# Mutating a minibinder against a halobacterial DUF3291 protein

The target is a DUF3291 domain-containing protein from Halobacteria, and the sequence used may represent a single domain of it. The binder is an 86-residue miniprotein.

Target sequence: MDFAWKSFVEPDPQSELQGVVGYLHPLRYRTVPRVLWRTREIEAQLAESSGLIGYALRAKLPQKQFWAVAAWESDESLQTFVESNPHAEVRTALKREMEESWFQRFEVSGEEVPLDIDEALERV

Starting binder: MEEEEEEEDLAELIKDLRKLKRYMRKKKKEYRKSKDPEESKKILKELERLRIILFFILMTIKVVAKKARARGGDGGSSVFFAFFLR

Co-folded model of the target and the binder:
């Protein structure tokens, strides 16, 4: 099940952006609401941090597999966000509830937005 | 075992669904009472996020309930669906 790219900012085509692609594989189905609830806390942090260009999601619920791709205005904005709470604490807490989870960064230009999950997975 | 895990997961998912629905009703009420445009915008963004969570919880319940029904044969535990769909 693919969720179309949600755009928050229309980037300058020549701008240099920071992409991120990630994968989550929860241990249990009951973990899914916990993940989503924690993500909500992170999204509230995002709304005050600025820098999110857009994102897309993919879910295979029977297999408990989730992918995300996002574009950020800069590496600095992404890094500040990642190192700040609640994101830092949430990441640690959620990792215990995953069988596998990872996120990887890559450079993109504004003209490459919207990002595609399959293409992002090939870059990392 | 997988059967016991599925029943436990379903029960927890339904509990979380009910908690989420209660919280969403609270936020809708706050939105109707709000007179500050900036506060109203924040509540609407919160409600949008909650709707996404609701969608995923409902879909996850559907997946788990389908797995439980298939494993239990033709007479599966439909009482969870009746209780849930009330």

The site is largely helical. It includes the target's Tyr29, Arg30, Val32, Pro33, Leu36, Trp37, Arg40, Glu43, Leu61 and Pro62 in helices, Met1, Phe3 and Ala59 in strands, and Arg28 in a loop. The binder meets it with two helices, and the starting design is the initial running best. All structures and effects on binding are computed, not measured, and reflect how a structure prediction model judged the interface.

## Arg49 to Val

Arg49, in the binder's second helix, lies against the target's Arg40 and forms a salt bridge with Glu43. With valine here, predicted binding is essentially unchanged. Val49 still touches Arg40 but cannot pair with Glu43, which suggests that this salt bridge is dispensable.

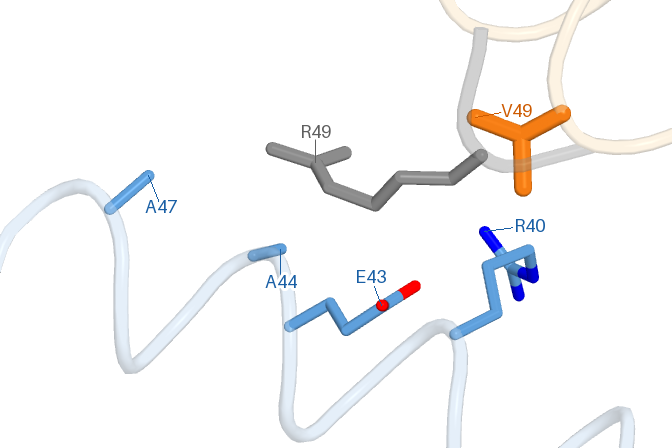
Binder Arg49 to Val near target Arg40 and Glu43, with the old side chain in gray, the new one in orange and target residues in blue. In every panel, a dashed line is a polar contact in that particular model; the text follows the consensus of the predictions, so the two can differ.

## Met59 to Gln

The binder's Met59, also in the second helix, only grazes the target's Leu61. The glutamine variant ranks level with the running best. Gln59 rests more fully on Leu61, but a polar amide probably gains little from meeting a hydrocarbon side chain.

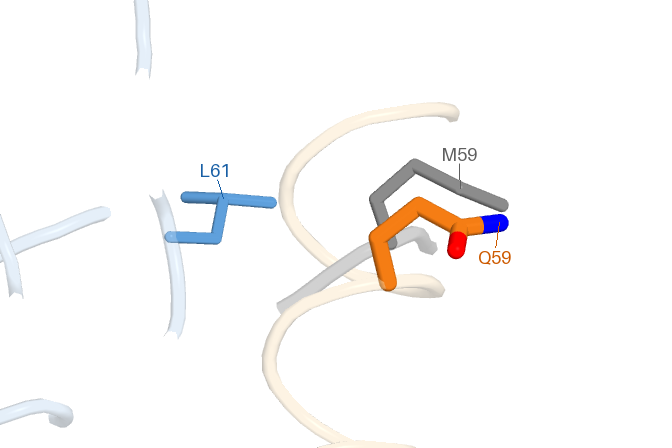
Binder Met59 to Gln beside target Leu61.

## Asp9 to Lys

In the binder's first helix, Asp9 nestles against the target's Arg28, Tyr29 and Arg30, forming salt bridges with both arginines and a hydrogen bond to the Tyr29 backbone. Lysine is expected to hurt binding severely. The model cannot place this variant with confidence, so its contacts are unknown. A positive charge between the arginines plausibly turns attraction into repulsion.

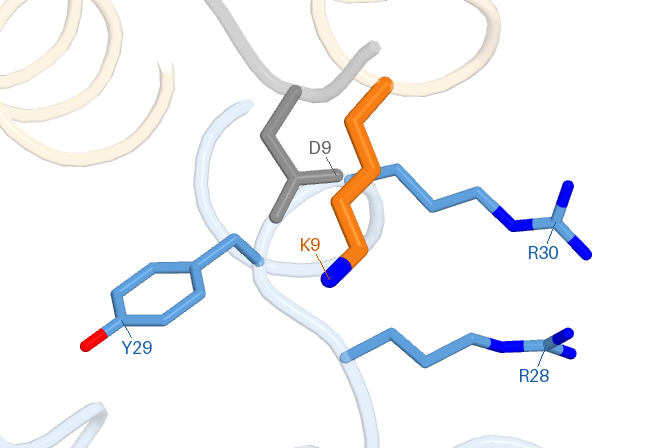
Binder Asp9 to Lys with target Arg28, Tyr29 and Arg30.

## Phe56 to Tyr

Phe56, in the binder's second helix, occupies a hydrophobic patch formed by the target's Phe3, Leu36, Ala59 and Leu61. Changing it to tyrosine leaves predicted binding about where it was. Tyr56 trades Ala59 for Met1 and keeps the other neighbors, so the patch appears to tolerate the added hydroxyl.

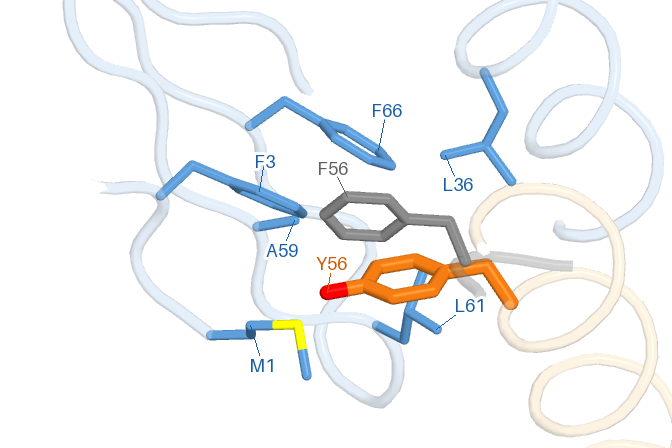
Binder Phe56 to Tyr among target Met1, Phe3, Leu36, Ala59 and Leu61.

## Glu48 to Tyr

Glu48 belongs to the binder's second helix and makes no lasting contact with the target. The tyrosine variant performs much like the running best in silico. Tyr48 finds no stable partner either, which likely explains why so different a side chain matters so little.

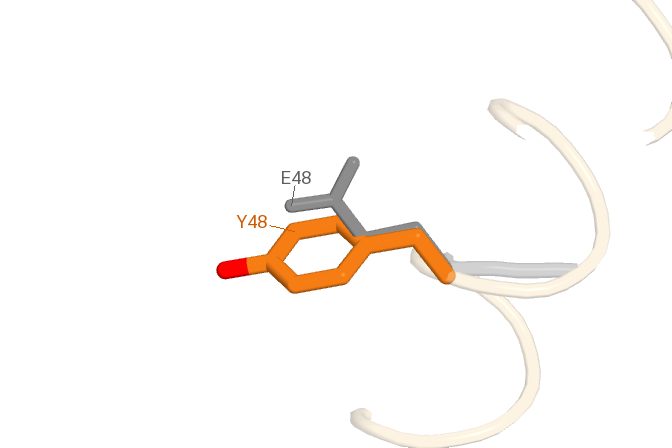
Binder Glu48 to Tyr, with the old binder laid onto the new pose and no target residue close enough to draw.

## Asp9 to Glu

This mutation keeps the charge with which the binder's Asp9 engages the target's Arg28 and Arg30, but adds a methylene group. Predicted binding is reduced. The pose shifts, and Glu9 retains the hydrogen bond to the target's Tyr29 backbone but neither salt bridge. The binder's Glu5 and Glu8 also lose their pairings with Arg28, although its Glu12 gains one with Arg30. The longer side chain seems to put its carboxylate out of register.

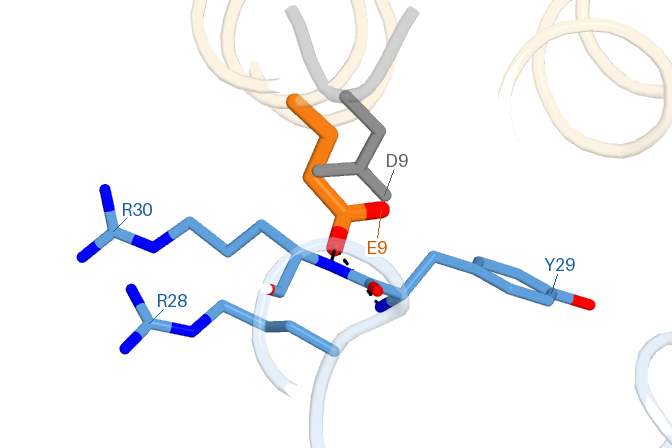
Binder Asp9 to Glu with target Arg28, Tyr29 and Arg30.

## Arg49 to Ile

The binder's Arg49, which touches the target's Arg40 and pairs with Glu43, now becomes isoleucine. The ranking hardly moves. Like valine, Ile49 keeps the Arg40 contact and gives up the salt bridge, again implying that the charge is optional.

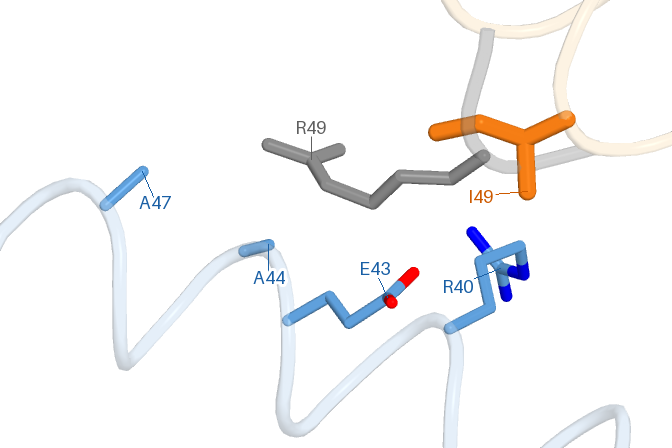
Binder Arg49 to Ile near target Arg40 and Glu43.

## Phe56 to Met

Here methionine replaces the binder's Phe56 against the target's Phe3, Leu36, Ala59 and Leu61. This variant outperforms the running best by a wide margin in silico and takes its place, so Met56 is carried forward.

Met56 contacts the target's Met1, Phe3, Leu36 and Leu61. Tyrosine reached the same residues without benefit, so the contacts alone do not explain the gain. A flexible, unbranched side chain may fit the patch more comfortably than a rigid ring. The improvement comes despite the loss of salt bridges from binder Glu5 to target Arg28 and from binder Asp9 to target Arg30.

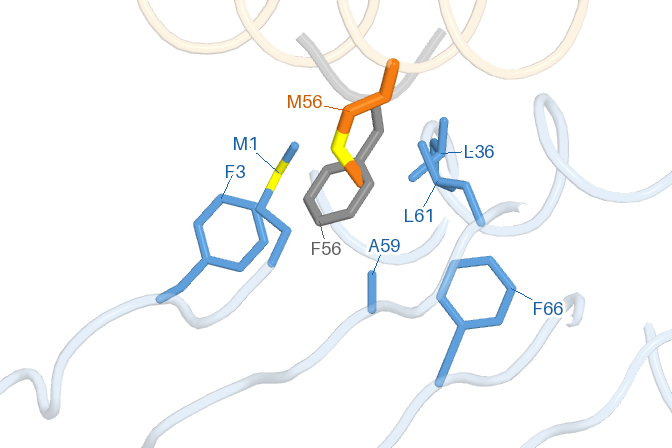
Binder Phe56 to Met among target Met1, Phe3, Leu36, Ala59 and Leu61.

## Leu13 to Phe

Leu13, in the binder's first helix, sits against the target's Tyr29, Arg30 and Pro33. With phenylalanine, the design ranks lower than the running best. Phe13 keeps the same neighbors, but the binder's Asp9 loses its hydrogen bond to the Tyr29 backbone and its Thr60 loses touch with Tyr29. The larger ring may crowd the place where both binder helices meet the target.

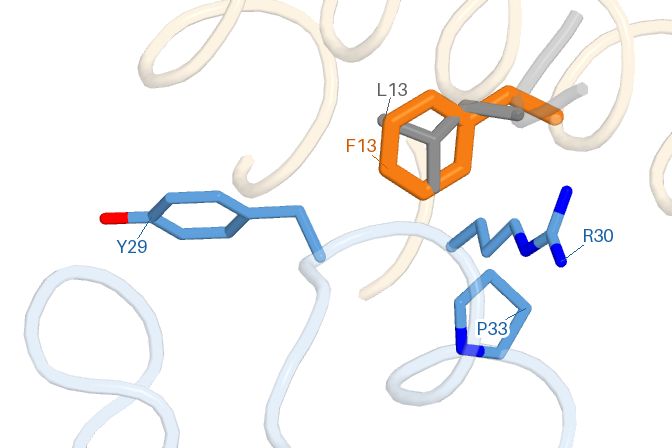
Binder Leu13 to Phe against target Tyr29, Arg30 and Pro33.

## Asp9 to Gln

In the running best, the binder's Asp9 still touches the target's Arg28, Tyr29 and Arg30, with a salt bridge to Arg28 and a hydrogen bond to the Tyr29 backbone. Glutamine sharply reduces predicted binding. Gln9 preserves the hydrogen bond but cannot form the salt bridge, and the binder's Glu5 and Glu8 let go of Arg28. Hydrogen bonding alone appears insufficient here.

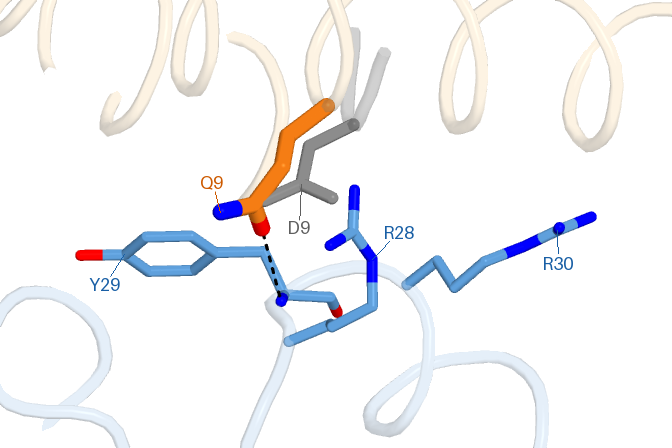
Binder Asp9 to Gln with target Arg28, Tyr29 and Arg30.

## Asp9 to Asn

Asparagine has nearly the shape of the binder's Asp9 but lacks the charge that pairs with the target's Arg28. The variant ranks far lower. Asn9 hydrogen-bonds to the backbone of the target's Arg30 instead of Tyr29, and Arg28 loses contact with binder positions 5, 8 and 9. Together with the glutamate variant, this suggests that the position needs both a negative charge and a short reach.

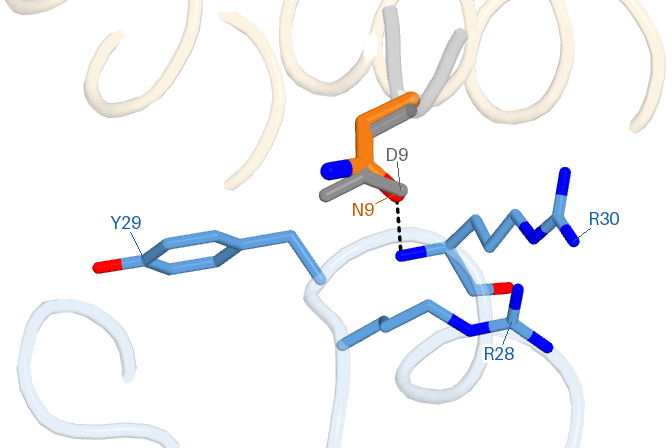
Binder Asp9 to Asn with target Arg28, Tyr29 and Arg30.

## Glu8 to Thr

Glu8, in the binder's first helix, forms its own salt bridge with the target's Arg28. Threonine is expected neither to help nor to hurt appreciably. Thr8 merely brushes the target's Arg28 and Arg30, so this salt bridge seems much less important than that of its neighbor Asp9.

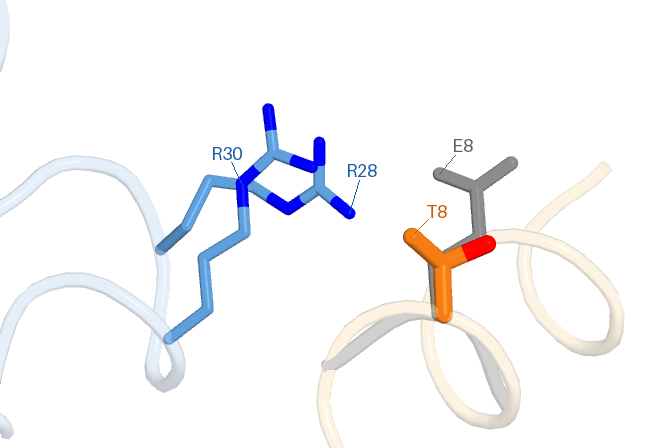
Binder Glu8 to Thr near target Arg28 and Arg30.

## Arg49 to Leu

In the running best, the binder's Arg49 makes only glancing contact with the target's Arg40 and Ala44. Predicted binding is about the same with leucine. Leu49 settles against Arg40, as valine and isoleucine did, and the position appears to accept any of these aliphatic side chains without favoring them.

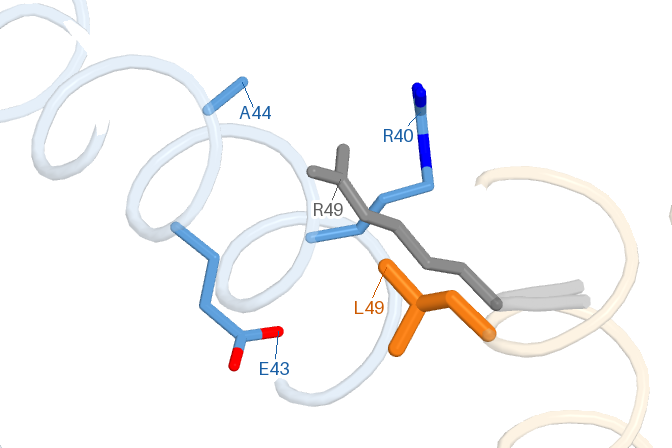
Binder Arg49 to Leu near target Arg40, Glu43 and Ala44.

## Ile52 to Met

The binder's Ile52, a helical turn from Met56, leans on the target's Phe3. The methionine variant ranks alongside the running best. Met52 makes the same contact, and either hydrophobic side chain probably covers the aromatic ring about equally well.

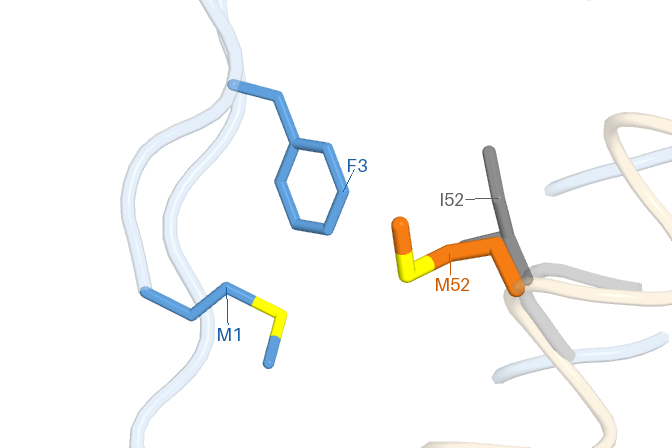
Binder Ile52 to Met beside target Met1 and Phe3.

## Tyr23 to Asp

Tyr23, in the binder's first helix, lies against the target's Trp37. The aspartate variant underperforms in silico. Asp23 scarcely reaches the tryptophan, and the binder's Asp9 also loses its hydrogen bond to the target's Tyr29 backbone. A short, charged side chain is likely a poor replacement for an aromatic ring next to the broad indole surface.

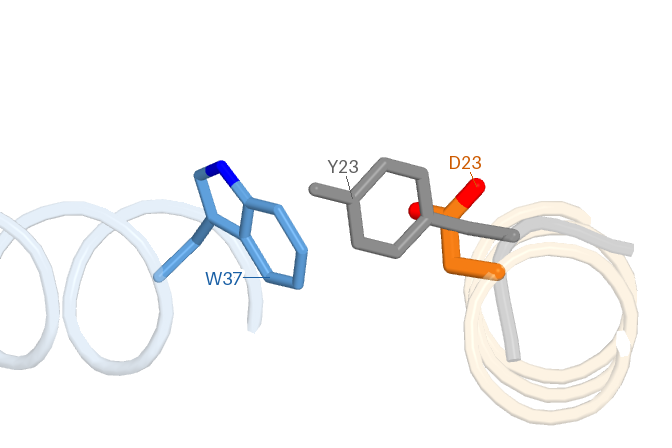
Binder Tyr23 to Asp beside target Trp37.

## Glu46 to Asp

Glu46, in the binder's second helix, rests against the target's Arg40 and forms a salt bridge with it. Shortening it to aspartate improves predicted binding. This variant becomes the running best, carrying Asp46 forward with Met56.

Asp46 keeps the salt bridge but no longer lies along the arginine. The binder's Leu50 now contacts Arg40, while its Arg49 and Glu5 regain salt bridges with the target's Glu43 and Arg28, respectively. The shorter acid may hold Arg40 in a position that allows better packing around it.

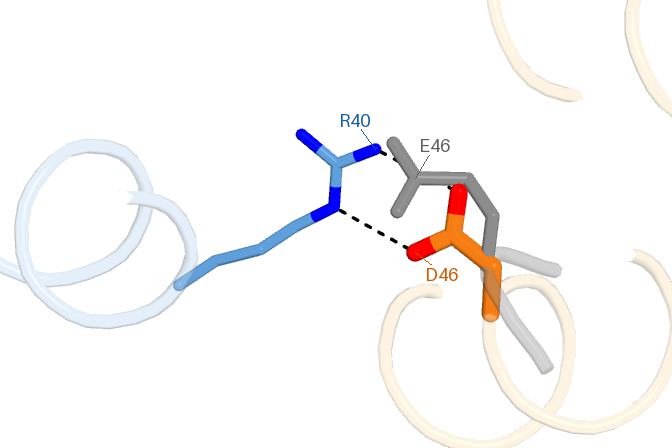
Binder Glu46 to Asp beside target Arg40.

## Ile53 to Tyr

Ile53, in the binder's second helix, fits against the target's Leu36 and Arg40. Tyrosine here is expected to hurt binding greatly. The pose shifts, and Tyr53 meets the target's Pro33 and Trp37 instead. In the first helix, the binder's Leu13, Asp16 and Tyr23 lose their respective contacts with the target's Tyr29, Pro33 and Trp37. The ring is probably too bulky for the space that isoleucine fills.

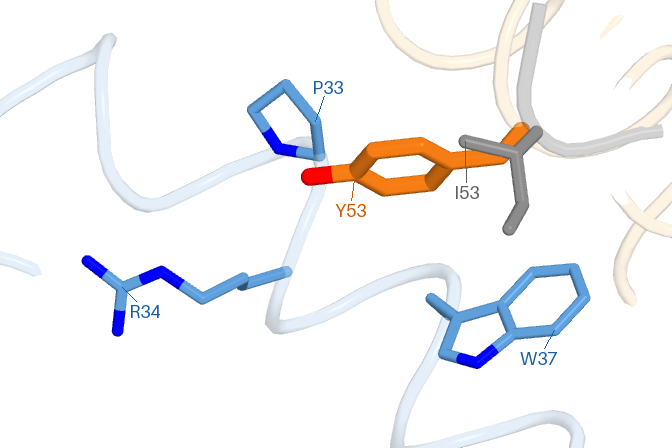
Binder Ile53 to Tyr near target Pro33, Arg34 and Trp37, with the old binder laid onto the new pose.

## Glu8 to Ile

Isoleucine replaces the binder's Glu8, the salt-bridge partner of the target's Arg28. Predicted binding is effectively unchanged. Ile8 leans on the target's Arg30, and the binder's Asp9 switches its salt bridge from Arg28 to Arg30, which the binder's Glu5 also engages. The acidic cluster seems able to compensate by using the other arginine.

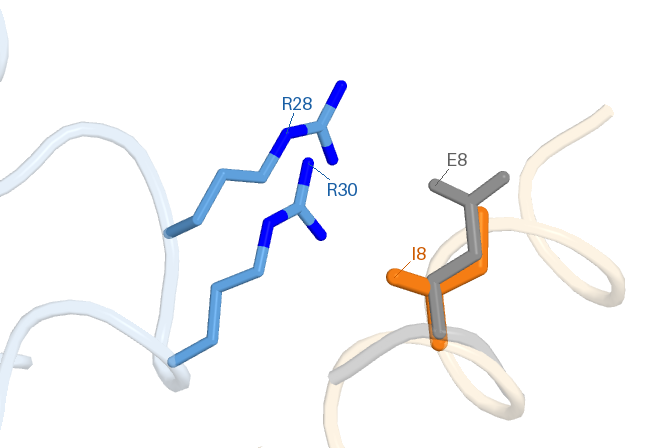
Binder Glu8 to Ile near target Arg28 and Arg30.

## Asp9 to Glu with Met56 and Asp46 in place

In this background, the binder's Asp9 touches the target's Arg28, Tyr29 and Arg30 and pairs with Arg28. The glutamate variant ranks far below the running best. Glu9 hydrogen-bonds to the backbone of Tyr29 and Arg30 but forms no salt bridge, and the binder's Glu8 loses its own with Arg28. As before, the extra length apparently misplaces the charge.

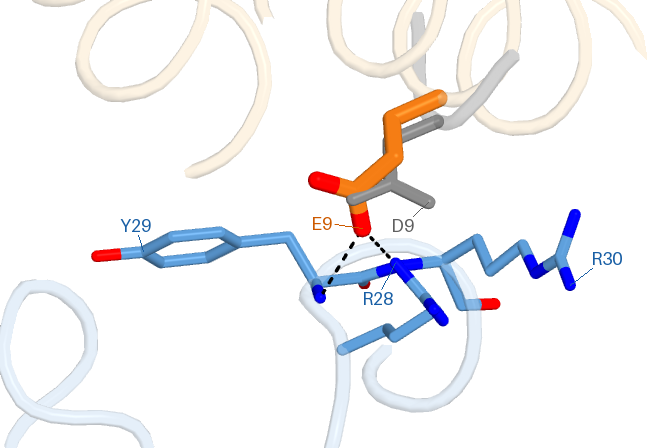
Binder Asp9 to Glu with target Arg28, Tyr29 and Arg30.

## The design with Met56 and Asp46

The best design overall combines Phe56 to Met with Glu46 to Asp. It ranks far higher than the starting design, and its interface is predicted with confidence.

Final binder: MEEEEEEEDLAELIKDLRKLKRYMRKKKKEYRKSKDPEESKKILKDLERLRIILFMILMTIKVVAKKARARGGDGGSSVFFAFFLR

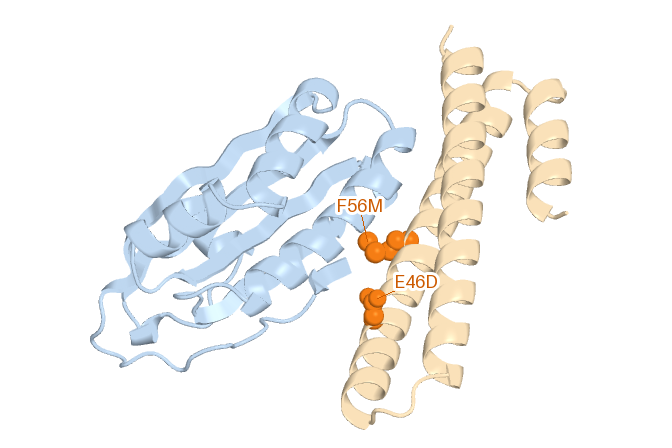
The final complex, with the target in pale blue, the binder in pale orange and the side chains that differ from the start as orange spheres.

## What the predictions favor

At the target's Arg28, Tyr29 and Arg30, the predictions favor a short acid at binder position 9. Every replacement of this aspartate, whether longer, neutral or positive, is expected to hurt. They also favor aspartate over glutamate at binder position 46, opposite the target's Arg40, and flexible methionine over an aromatic ring at position 56, against the target's Met1, Phe3, Leu36 and Leu61.

Between these regions, the model prefers the binder's medium-sized aliphatic Leu13, by target Tyr29 and Pro33, and Ile53, by target Leu36 and Arg40. Aromatic rings are best avoided at both, whereas the ring of binder Tyr23 is preferred to a small acid against target Trp37. Binder positions 8, 48, 49, 52 and 59 tolerate the mutations tried, with no predicted gain. The binder's Thr60, Val63, Val64 and Lys67 also surround the target's Tyr29, but their preferences remain untested.